# Mutating a nanobody against ribonuclease P protein

The target is the ribonuclease P protein component from a Planctomycetota bacterium.

Target sequence: MTSETTNQCLPRNVQLRSKRDYADVYANGVRVRGKYMRIVAAPTTKEVGARMGLSVGRKFESSAVSRNRVRRVLREAFRLQRHQLPALDLILIPNARGRSYRTPIIEDELLQLCADAWSKIEQG

Starting nanobody, numbered sequentially along the chain: QVQLVESGGGLVQPGGSLRLSCAASGSSFRILYSGWYRQAPGKQRELVAHITGGGRTKYADSVKGRFTISRDNAKNTVYLQMNSLKPEDTAVYYCNEFSIDSSSRRGRRRKAYSSWGQGTQVTVSS

Modelled complex:
Amino acid sequence: MTSETTNQCLPRNVQLRSKRDYADVYANGVRVRGKYMRIVAAPTTKEVGARMGLSVGRKFESSAVSRNRVRRVLREAFRLQRHQLPALDLILIPNARGRSYRTPIIEDELLQLCADAWSKIEQG
Amino acid sequence: QVQLVESGGGLVQPGGSLRLSCAASGSSFRILYSGWYRQAPGKQRELVAHITGGGRTKYADSVKGRFTISRDNAKNTVYLQMNSLKPEDTAVYYCNEFSIDSSSRRGRRRKAYSSWGQGTQVTVSS
Repeated sequence: MTSETTNQCLPRNVQLRSKRDYADVYANGVRVRGKYMRIVAAPTTKEVGARMGLSVGRKFESSAVSRNRVRRVLREAFRLQRHQLPALDLILIPNARGRSYRTPIIEDELLQLCADAWSKIEQG
Repeated sequence: QVQLVESGGGLVQPGGSLRLSCAASGSSFRILYSGWYRQAPGKQRELVAHITGGGRTKYADSVKGRFTISRDNAKNTVYLQMNSLKPEDTAVYYCNEFSIDSSSRRGRRRKAYSSWGQGTQVTVSS
């Protein structure tokens, strides 16, 4: 058995797990946009800290293979960055068709978008 | 960059109290979020409490009513007051701050930073 910490598998407890989790974030969250993605973000009370979900649809990319590659990059970026993020429930929504999604770029943008989101939450 | 130093850990009997401090130094960043996390042996790091720049607080269910997070802006210090301590609270406690550097901006993006302290041990035992 091989355990790979850099693998696309995230612990289940840091993923949004149910339709209710997604619905709660969409209903209560703030939205912020960056170059590669937008996010919907709401404060979490879960002990694990930051949690993530994905919304990668056909409007962004018609090819299932290409969507899965973007999902993999987004998950890997979150897996590597999650301990640096504040305690937010996040839905990551890519919006840059045709761009090459690279893990370090997404890690950096995620940090920036979480800062923007938290600033909006504080405003009210 | 912000440097964080935790203090206030130690050995205490069940039912006792400790006050943890997290002193921030470095530069003039705007603090958006400060949090206390803990990690017990063999377990993953878990959120204990957080406080926002505006003073809003949230707590893990396991510590509600016993722990209080607060901030002294004049001292750039975040505190975790821990009362009614239980053996289950035994862990290394870490502070974390999420901030932005507002001194050097182009366009609409400011550089965001996340900093962690090195941890302070809390042991609750007879």

All structures and binding outcomes here are computed predictions, with nothing measured experimentally.

## 1. L32F

L32F, in CDR1, comes out behind the starting design in the prediction. The leucine lies against target A115 and W118, with a backbone hydrogen bond to W118. Phenylalanine touches W118 and S119 but gives up A115 and that bond. Farther off, binder E46 leaves target E47, and binder R56 loses its salt bridge to target E122. The ring may be too bulky to sit where leucine does. The starting design remains the reference.

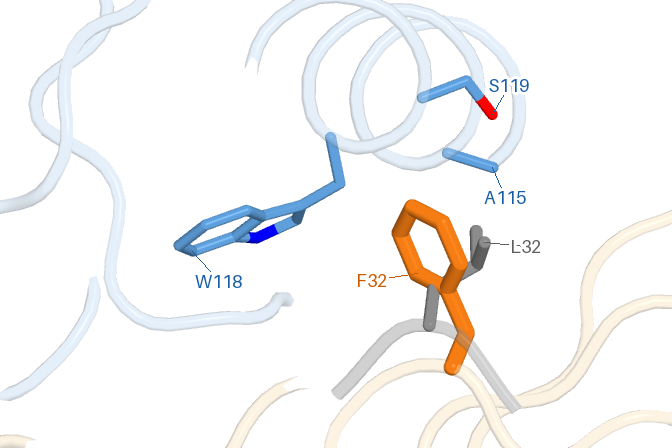
L32F beside target A115, W118 and S119, with the old side chain gray, the new one orange and target residues blue. Throughout, dashed lines are the polar contacts of just the one model drawn; some don't hold up in repeat predictions, and the text doesn't count them.

## 2. L32Y/Y33F/F98R/R110W

Combining L32Y/Y33F in CDR1 with F98R/R110W in CDR3 gives a large predicted loss. In the reference, binder L32, Y33 and F98 cover a mostly nonpolar target surface of P86, A87, L111, C114, A115 and W118, while binder R110 only grazes target Q112. The mutant cannot be placed reliably. Putting arginine's charge into that surface is a plausible culprit, but the mutations cannot be judged separately.

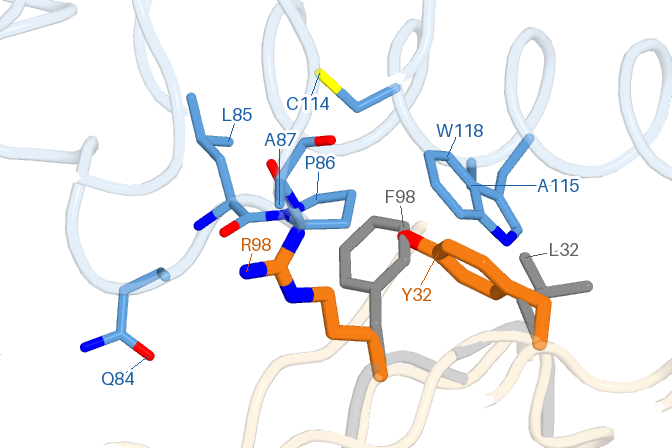
F98R and L32Y, laid onto the reference pose, near target P86, A87, C114, A115 and W118.

## 3. S114Y

With S114Y in CDR3, predicted binding is sharply reduced. The serine fits against target Q84 and hydrogen-bonds to both its backbone and its side chain. There is no trustworthy pose for the tyrosine mutant. Tyrosine also carries a hydroxyl, but at the far end of a rigid ring, so it probably cannot reproduce these close bonds or fit the space.

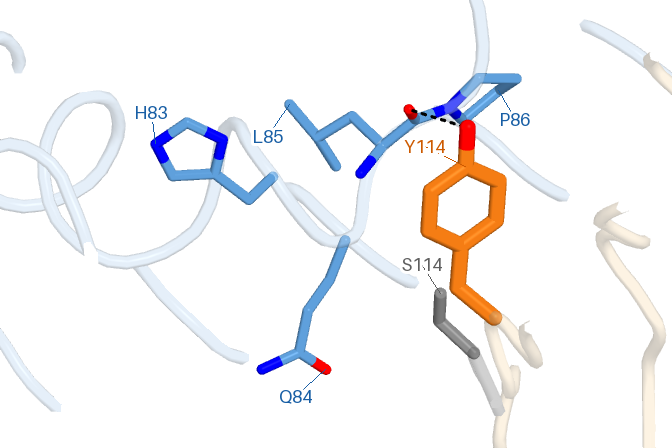
S114Y alongside target H83, Q84, L85 and P86.

## 4. K58G

K58G, in CDR2, is a predicted gain and becomes the reference. The lysine only brushes target P43 and T45, and glycine keeps a marginal contact with T45. The more noticeable changes are elsewhere: binder framework residue L47 now rests on target T45, while the salt bridges from binder R56 to target E122 and binder R109 to target D116 disappear. Removing a long, little-used side chain may let the framework settle against this target loop, and neither bridge appears essential.

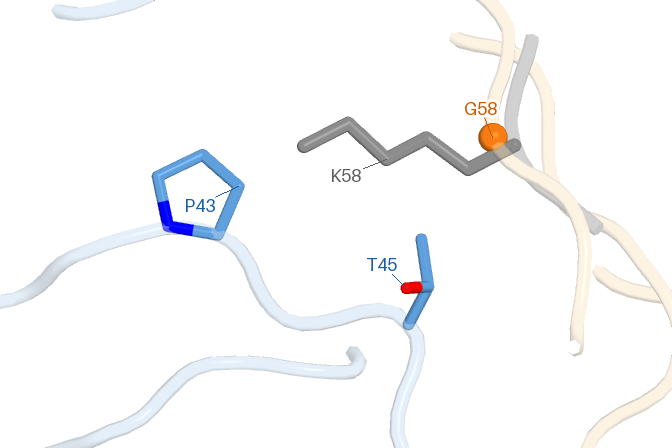
K58G next to target P43 and T45.

## 5. R109S

R109S, in CDR3, leaves predicted binding essentially unchanged. In the K58G reference the arginine leans on target Q112, whereas serine finds no lasting partner. That contact seems to be worth little, and the mutation is not carried forward.

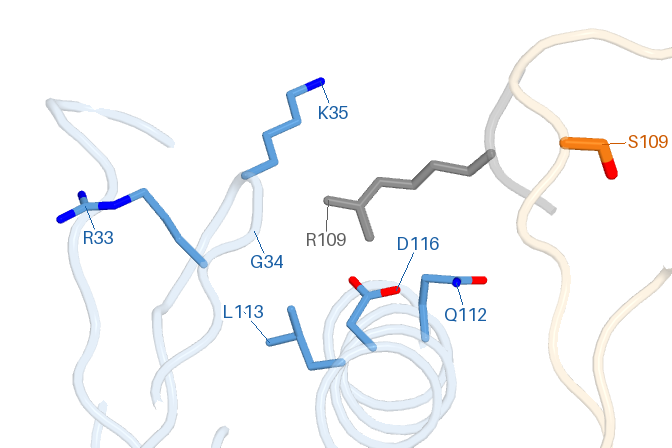
R109S with target R33, K35, Q112 and D116 among the surrounding residues.

## 6. R109N

R109N comes out about level with the reference in the prediction. Like serine, asparagine gives up target Q112 and makes no steady contact in its place. With both shorter, neutral residues tolerated, this position appears to need neither arginine's reach nor its charge. The reference keeps R109.

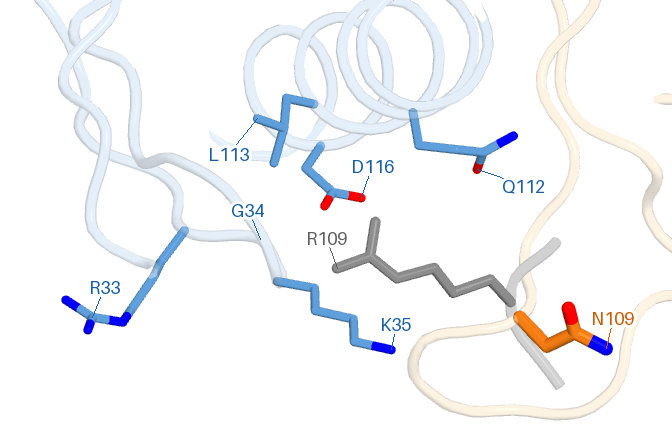
R109N in the neighbourhood of target R33, K35, Q112 and D116.

## 7. L32Q

The L32Q mutant is expected to be a weaker binder than the reference. Leucine here sits against target A115. Glutamine keeps that contact and adds hydrogen bonds to the A115 backbone and to target S119. An amide must shed water to enter an interface, and the new bonds may not repay that cost. Taken with L32F, this suggests a preference for a moderately sized aliphatic side chain.

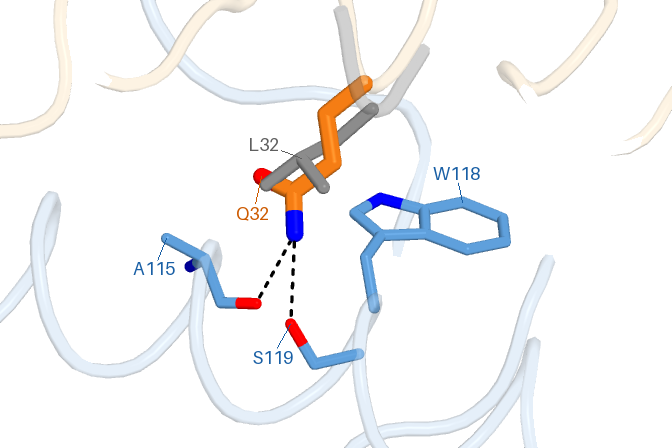
L32Q facing target A115, W118 and S119.

## 8. A112V

Predicted binding is improved by A112V in CDR3. In the reference, alanine reaches only target L111, while valine extends across L111, Q112 and A115 on the same helix. Its extra methyl groups probably fill spare room, adding nonpolar contact with little flexibility to lose on binding. The reference now carries K58G/A112V.

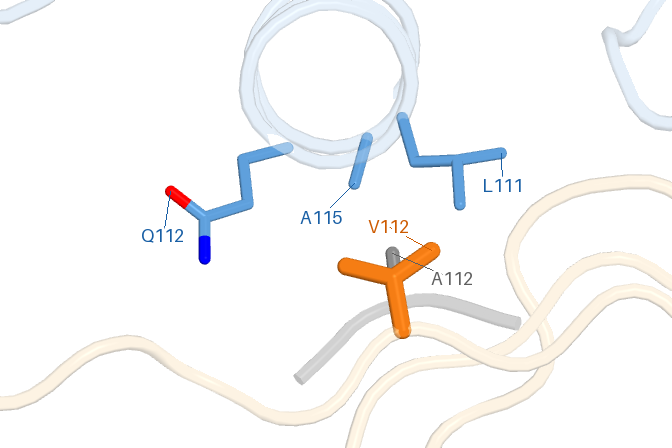
A112V against target L111, Q112 and A115.

## 9. Y33D/T52W/G54N/Y59N

Y33D/T52W/G54N/Y59N, spanning CDR1 and CDR2, falls far behind in the prediction. Binder Y33 normally nestles among target P86, A87 and W118 and hydrogen-bonds to the A87 backbone. Binder T52 contacts target W118 and E122, both T52 and the G54 backbone bond to E122, and binder Y59 just skims target T45. The mutant has no dependable placement. A carboxylate replacing the ring at 33, or a bulky indole at 52, could be responsible, but neither is isolated.

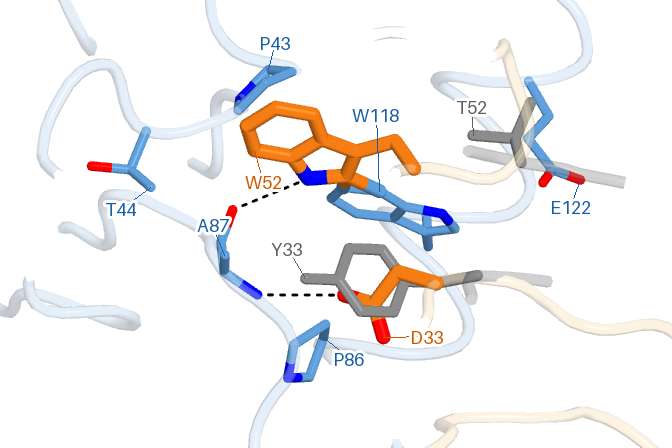
Y33D and T52W among target P43, T44, P86, A87, W118 and E122.

## 10. R56L/G58H/R109H/S114R

A large predicted loss follows R56L/G58H in CDR2 with R109H/S114R in CDR3. In the reference, binder R56 rests on target I121, binder G58 hardly meets target T45, and binder R109 touches target Q112 and forms a salt bridge with target E109. Binder S114 retains its bonds to target Q84. The mutant's pose is too uncertain to read. Enlarging S114 recalls S114Y and is a reasonable suspect, though the other mutations may contribute.

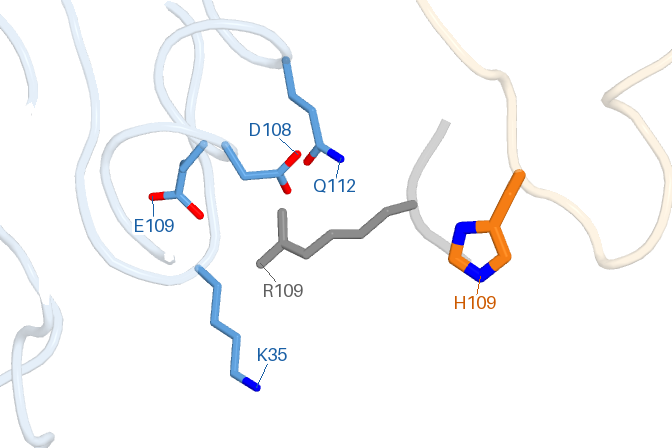
R109H, laid onto the reference pose, near target K35, D108, E109 and Q112.

## 11. G54K

G54K, in CDR2, makes no appreciable difference to predicted binding. Glycine hydrogen-bonds to target E122 through its backbone, and lysine preserves that bond while laying its side chain against E122. Despite the opposite charges, no salt bridge appears. The backbone seems to supply the useful interaction, and the reference stays as it is.

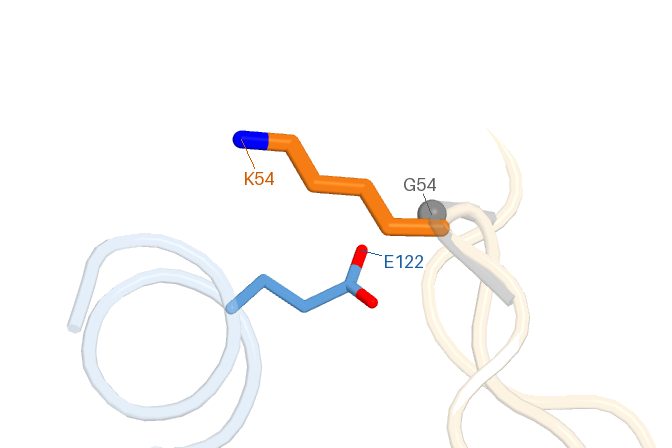
G54K beside target E122.

## 12. R56E

Reversing a CDR2 charge with R56E reduces predicted binding. Arginine lies along target I121, which glutamate scarcely reaches, and binder H50 also loses its hydrogen bond to the backbone of target T44. An acid so near target E122 may be repelled, shifting CDR2 enough to disturb its other contacts.

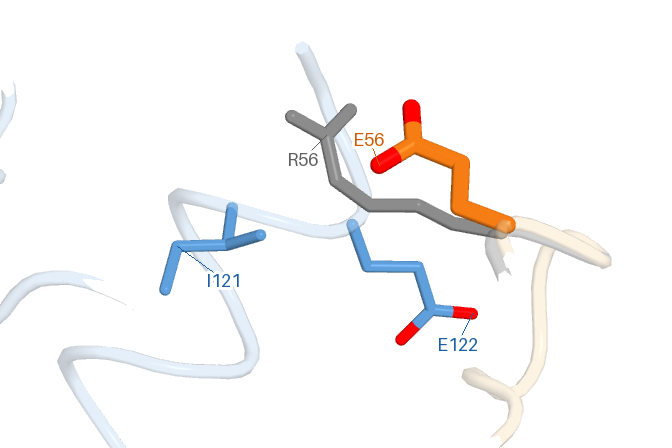
R56E near target I121 and E122.

## 13. S104P

The prediction for S104P, in CDR3, is about the same as for the reference. Neither serine nor proline holds a steady contact with the target. Proline restricts the backbone, but this part of the loop seems to tolerate that without benefiting, so S104 stays.

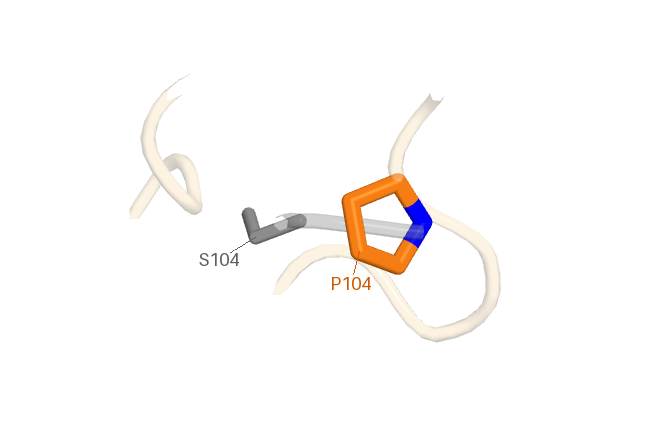
S104P, with no target residue close enough to be drawn.

## 14. F98E

F98E, in CDR3, is expected to make a much weaker binder. The phenyl ring sits among target P86, L111, C114 and A115, spanning a loop and a helix. With glutamate, no convincing complex emerges. The likely cost is losing the ring's broad contact while forcing a charge into nonpolar surroundings. This single mutation also strengthens the suspicion about F98R in mutant 2.

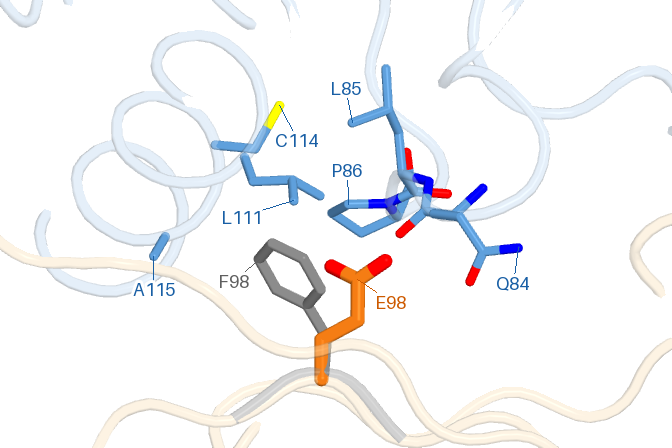
F98E, laid onto the reference pose, near target P86, L111, C114 and A115.

## 15. T52S/G54K/R56I/R106P

T52S/G54K/R56I in CDR2, together with R106P in CDR3, comes out ahead in the prediction, and all four join the reference. Binder S52 still contacts target W118 and E122, though without threonine's hydrogen bond. Binder K54 keeps the backbone bond to E122 and adds packing there, while isoleucine moves the contact at 56 from target I121 to E122. Position 106 has no steady contact before or after.

CDR2 may now fit better around E122, but the contacts do not identify the cause. G54K alone is neutral, and the others are not tested singly.

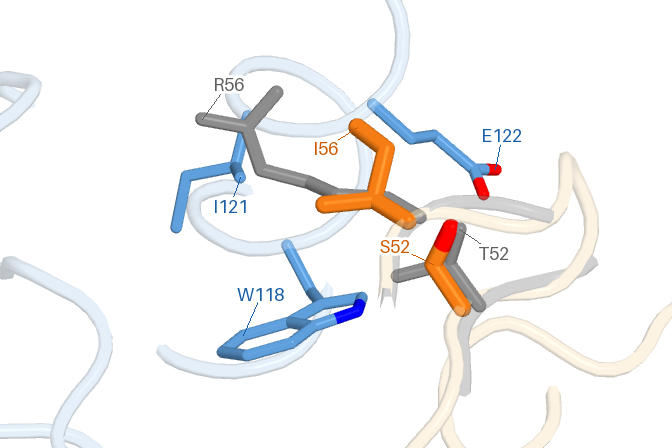
T52S and R56I beside target W118, I121 and E122.

## 16. L32F/S52R/G53I/R109Y

Predicted binding drops steeply with L32F/S52R/G53I/R109Y, which alters all three CDRs. In the new reference, binder L32 covers target A115, W118 and S119, and binder S52 meets W118 and E122. The backbone of binder G53 bonds to E122, and binder R109 forms a salt bridge with target D108. No reliable pose is found for the mutant. Crowding along the target helix is plausible, and L32F is already unfavorable alone in the starting design, but individual shares remain unknown.

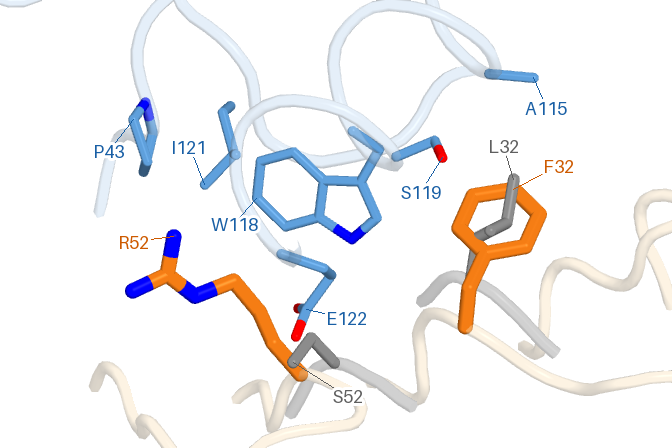
L32F and S52R with target P43, A115, W118, S119, I121 and E122.

## 17. G53E

G53E, in CDR2, is a predicted loss. The backbone hydrogen bond to target E122 survives, but the new carboxylate sits close to that of E122. Repulsion is the simplest reading and agrees with R56E, although losing glycine's backbone freedom could also matter.

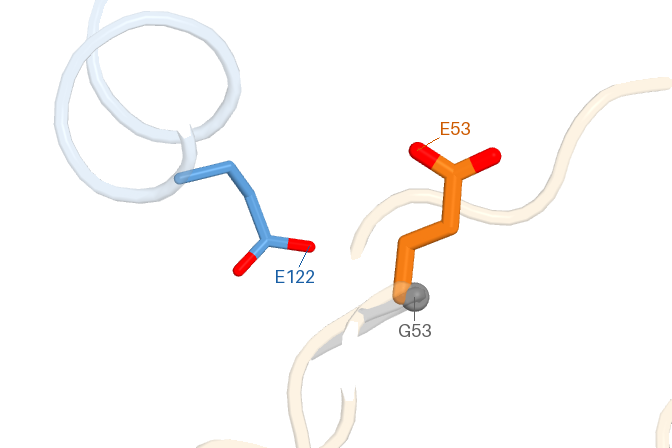
G53E next to target E122.

## 18. S52M

S52M, in CDR2, ends up far behind the reference in the prediction. Serine touches target W118 and E122, whereas methionine keeps W118, leaves E122 and reaches target P43 and I121. Meanwhile, binder H50 loses both its hydrogen bond to the target T44 backbone and its contact with W118. The longer side chain probably makes room by displacing its neighbour, a problem that serine and threonine avoid.

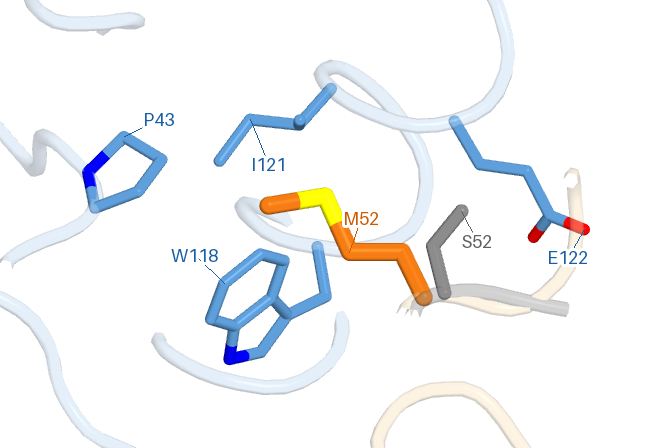
S52M among target P43, W118, I121 and E122.

## The resulting design and what the predictions favor

The best design is mutant 15, which carries T52S/G54K/R56I/K58G/R106P/A112V relative to the start. It is expected to be a far stronger binder than the starting nanobody, and its interface is modelled with confidence.

Final sequence: QVQLVESGGGLVQPGGSLRLSCAASGSSFRILYSGWYRQAPGKQRELVAHISGKGITGYADSVKGRFTISRDNAKNTVYLQMNSLKPEDTAVYYCNEFSIDSSSRPGRRRKVYSSWGQGTQVTVSS

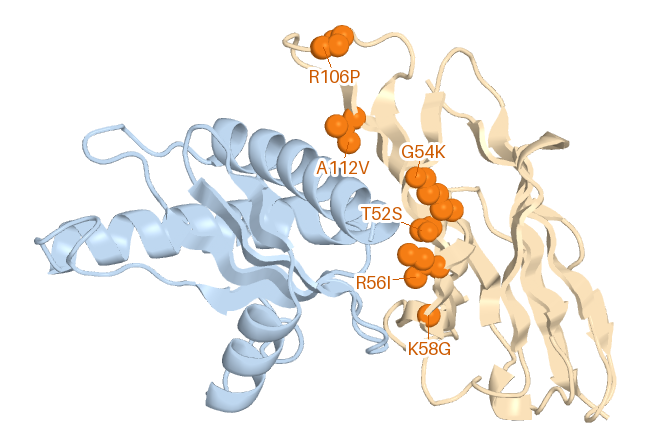
The whole final complex, with the target pale blue, the binder pale orange and side chains that differ from the start as orange spheres.

The predictions favor nonpolar coverage of the target surface formed by P86, A87 and the helix face from L111 to W118. The binder supplies it with aromatic rings at Y33 and F98, leucine at 32 in preference to phenylalanine or glutamine, and valine at 112 in preference to alanine.

Around that core, they favor small binder residues: serine at 114 to bond with target Q84, serine or threonine at 52 to leave room for binder H50, and glycine at 58, near where binder L47 meets target T45 and E47. Target E122 is held by the binder backbone at 53 and 54, with K54 and I56 alongside and a salt bridge from binder R30. Binder positions 104 and 109 appear tolerant of the single mutations tried.

The predictions argue against charge at binder position 98, bulk at 52 or 114, and acids at 53 or 56 near target E122. They also caution against judging a side chain by its added contacts alone, since those may come at the price of burying a polar group or displacing a neighbour.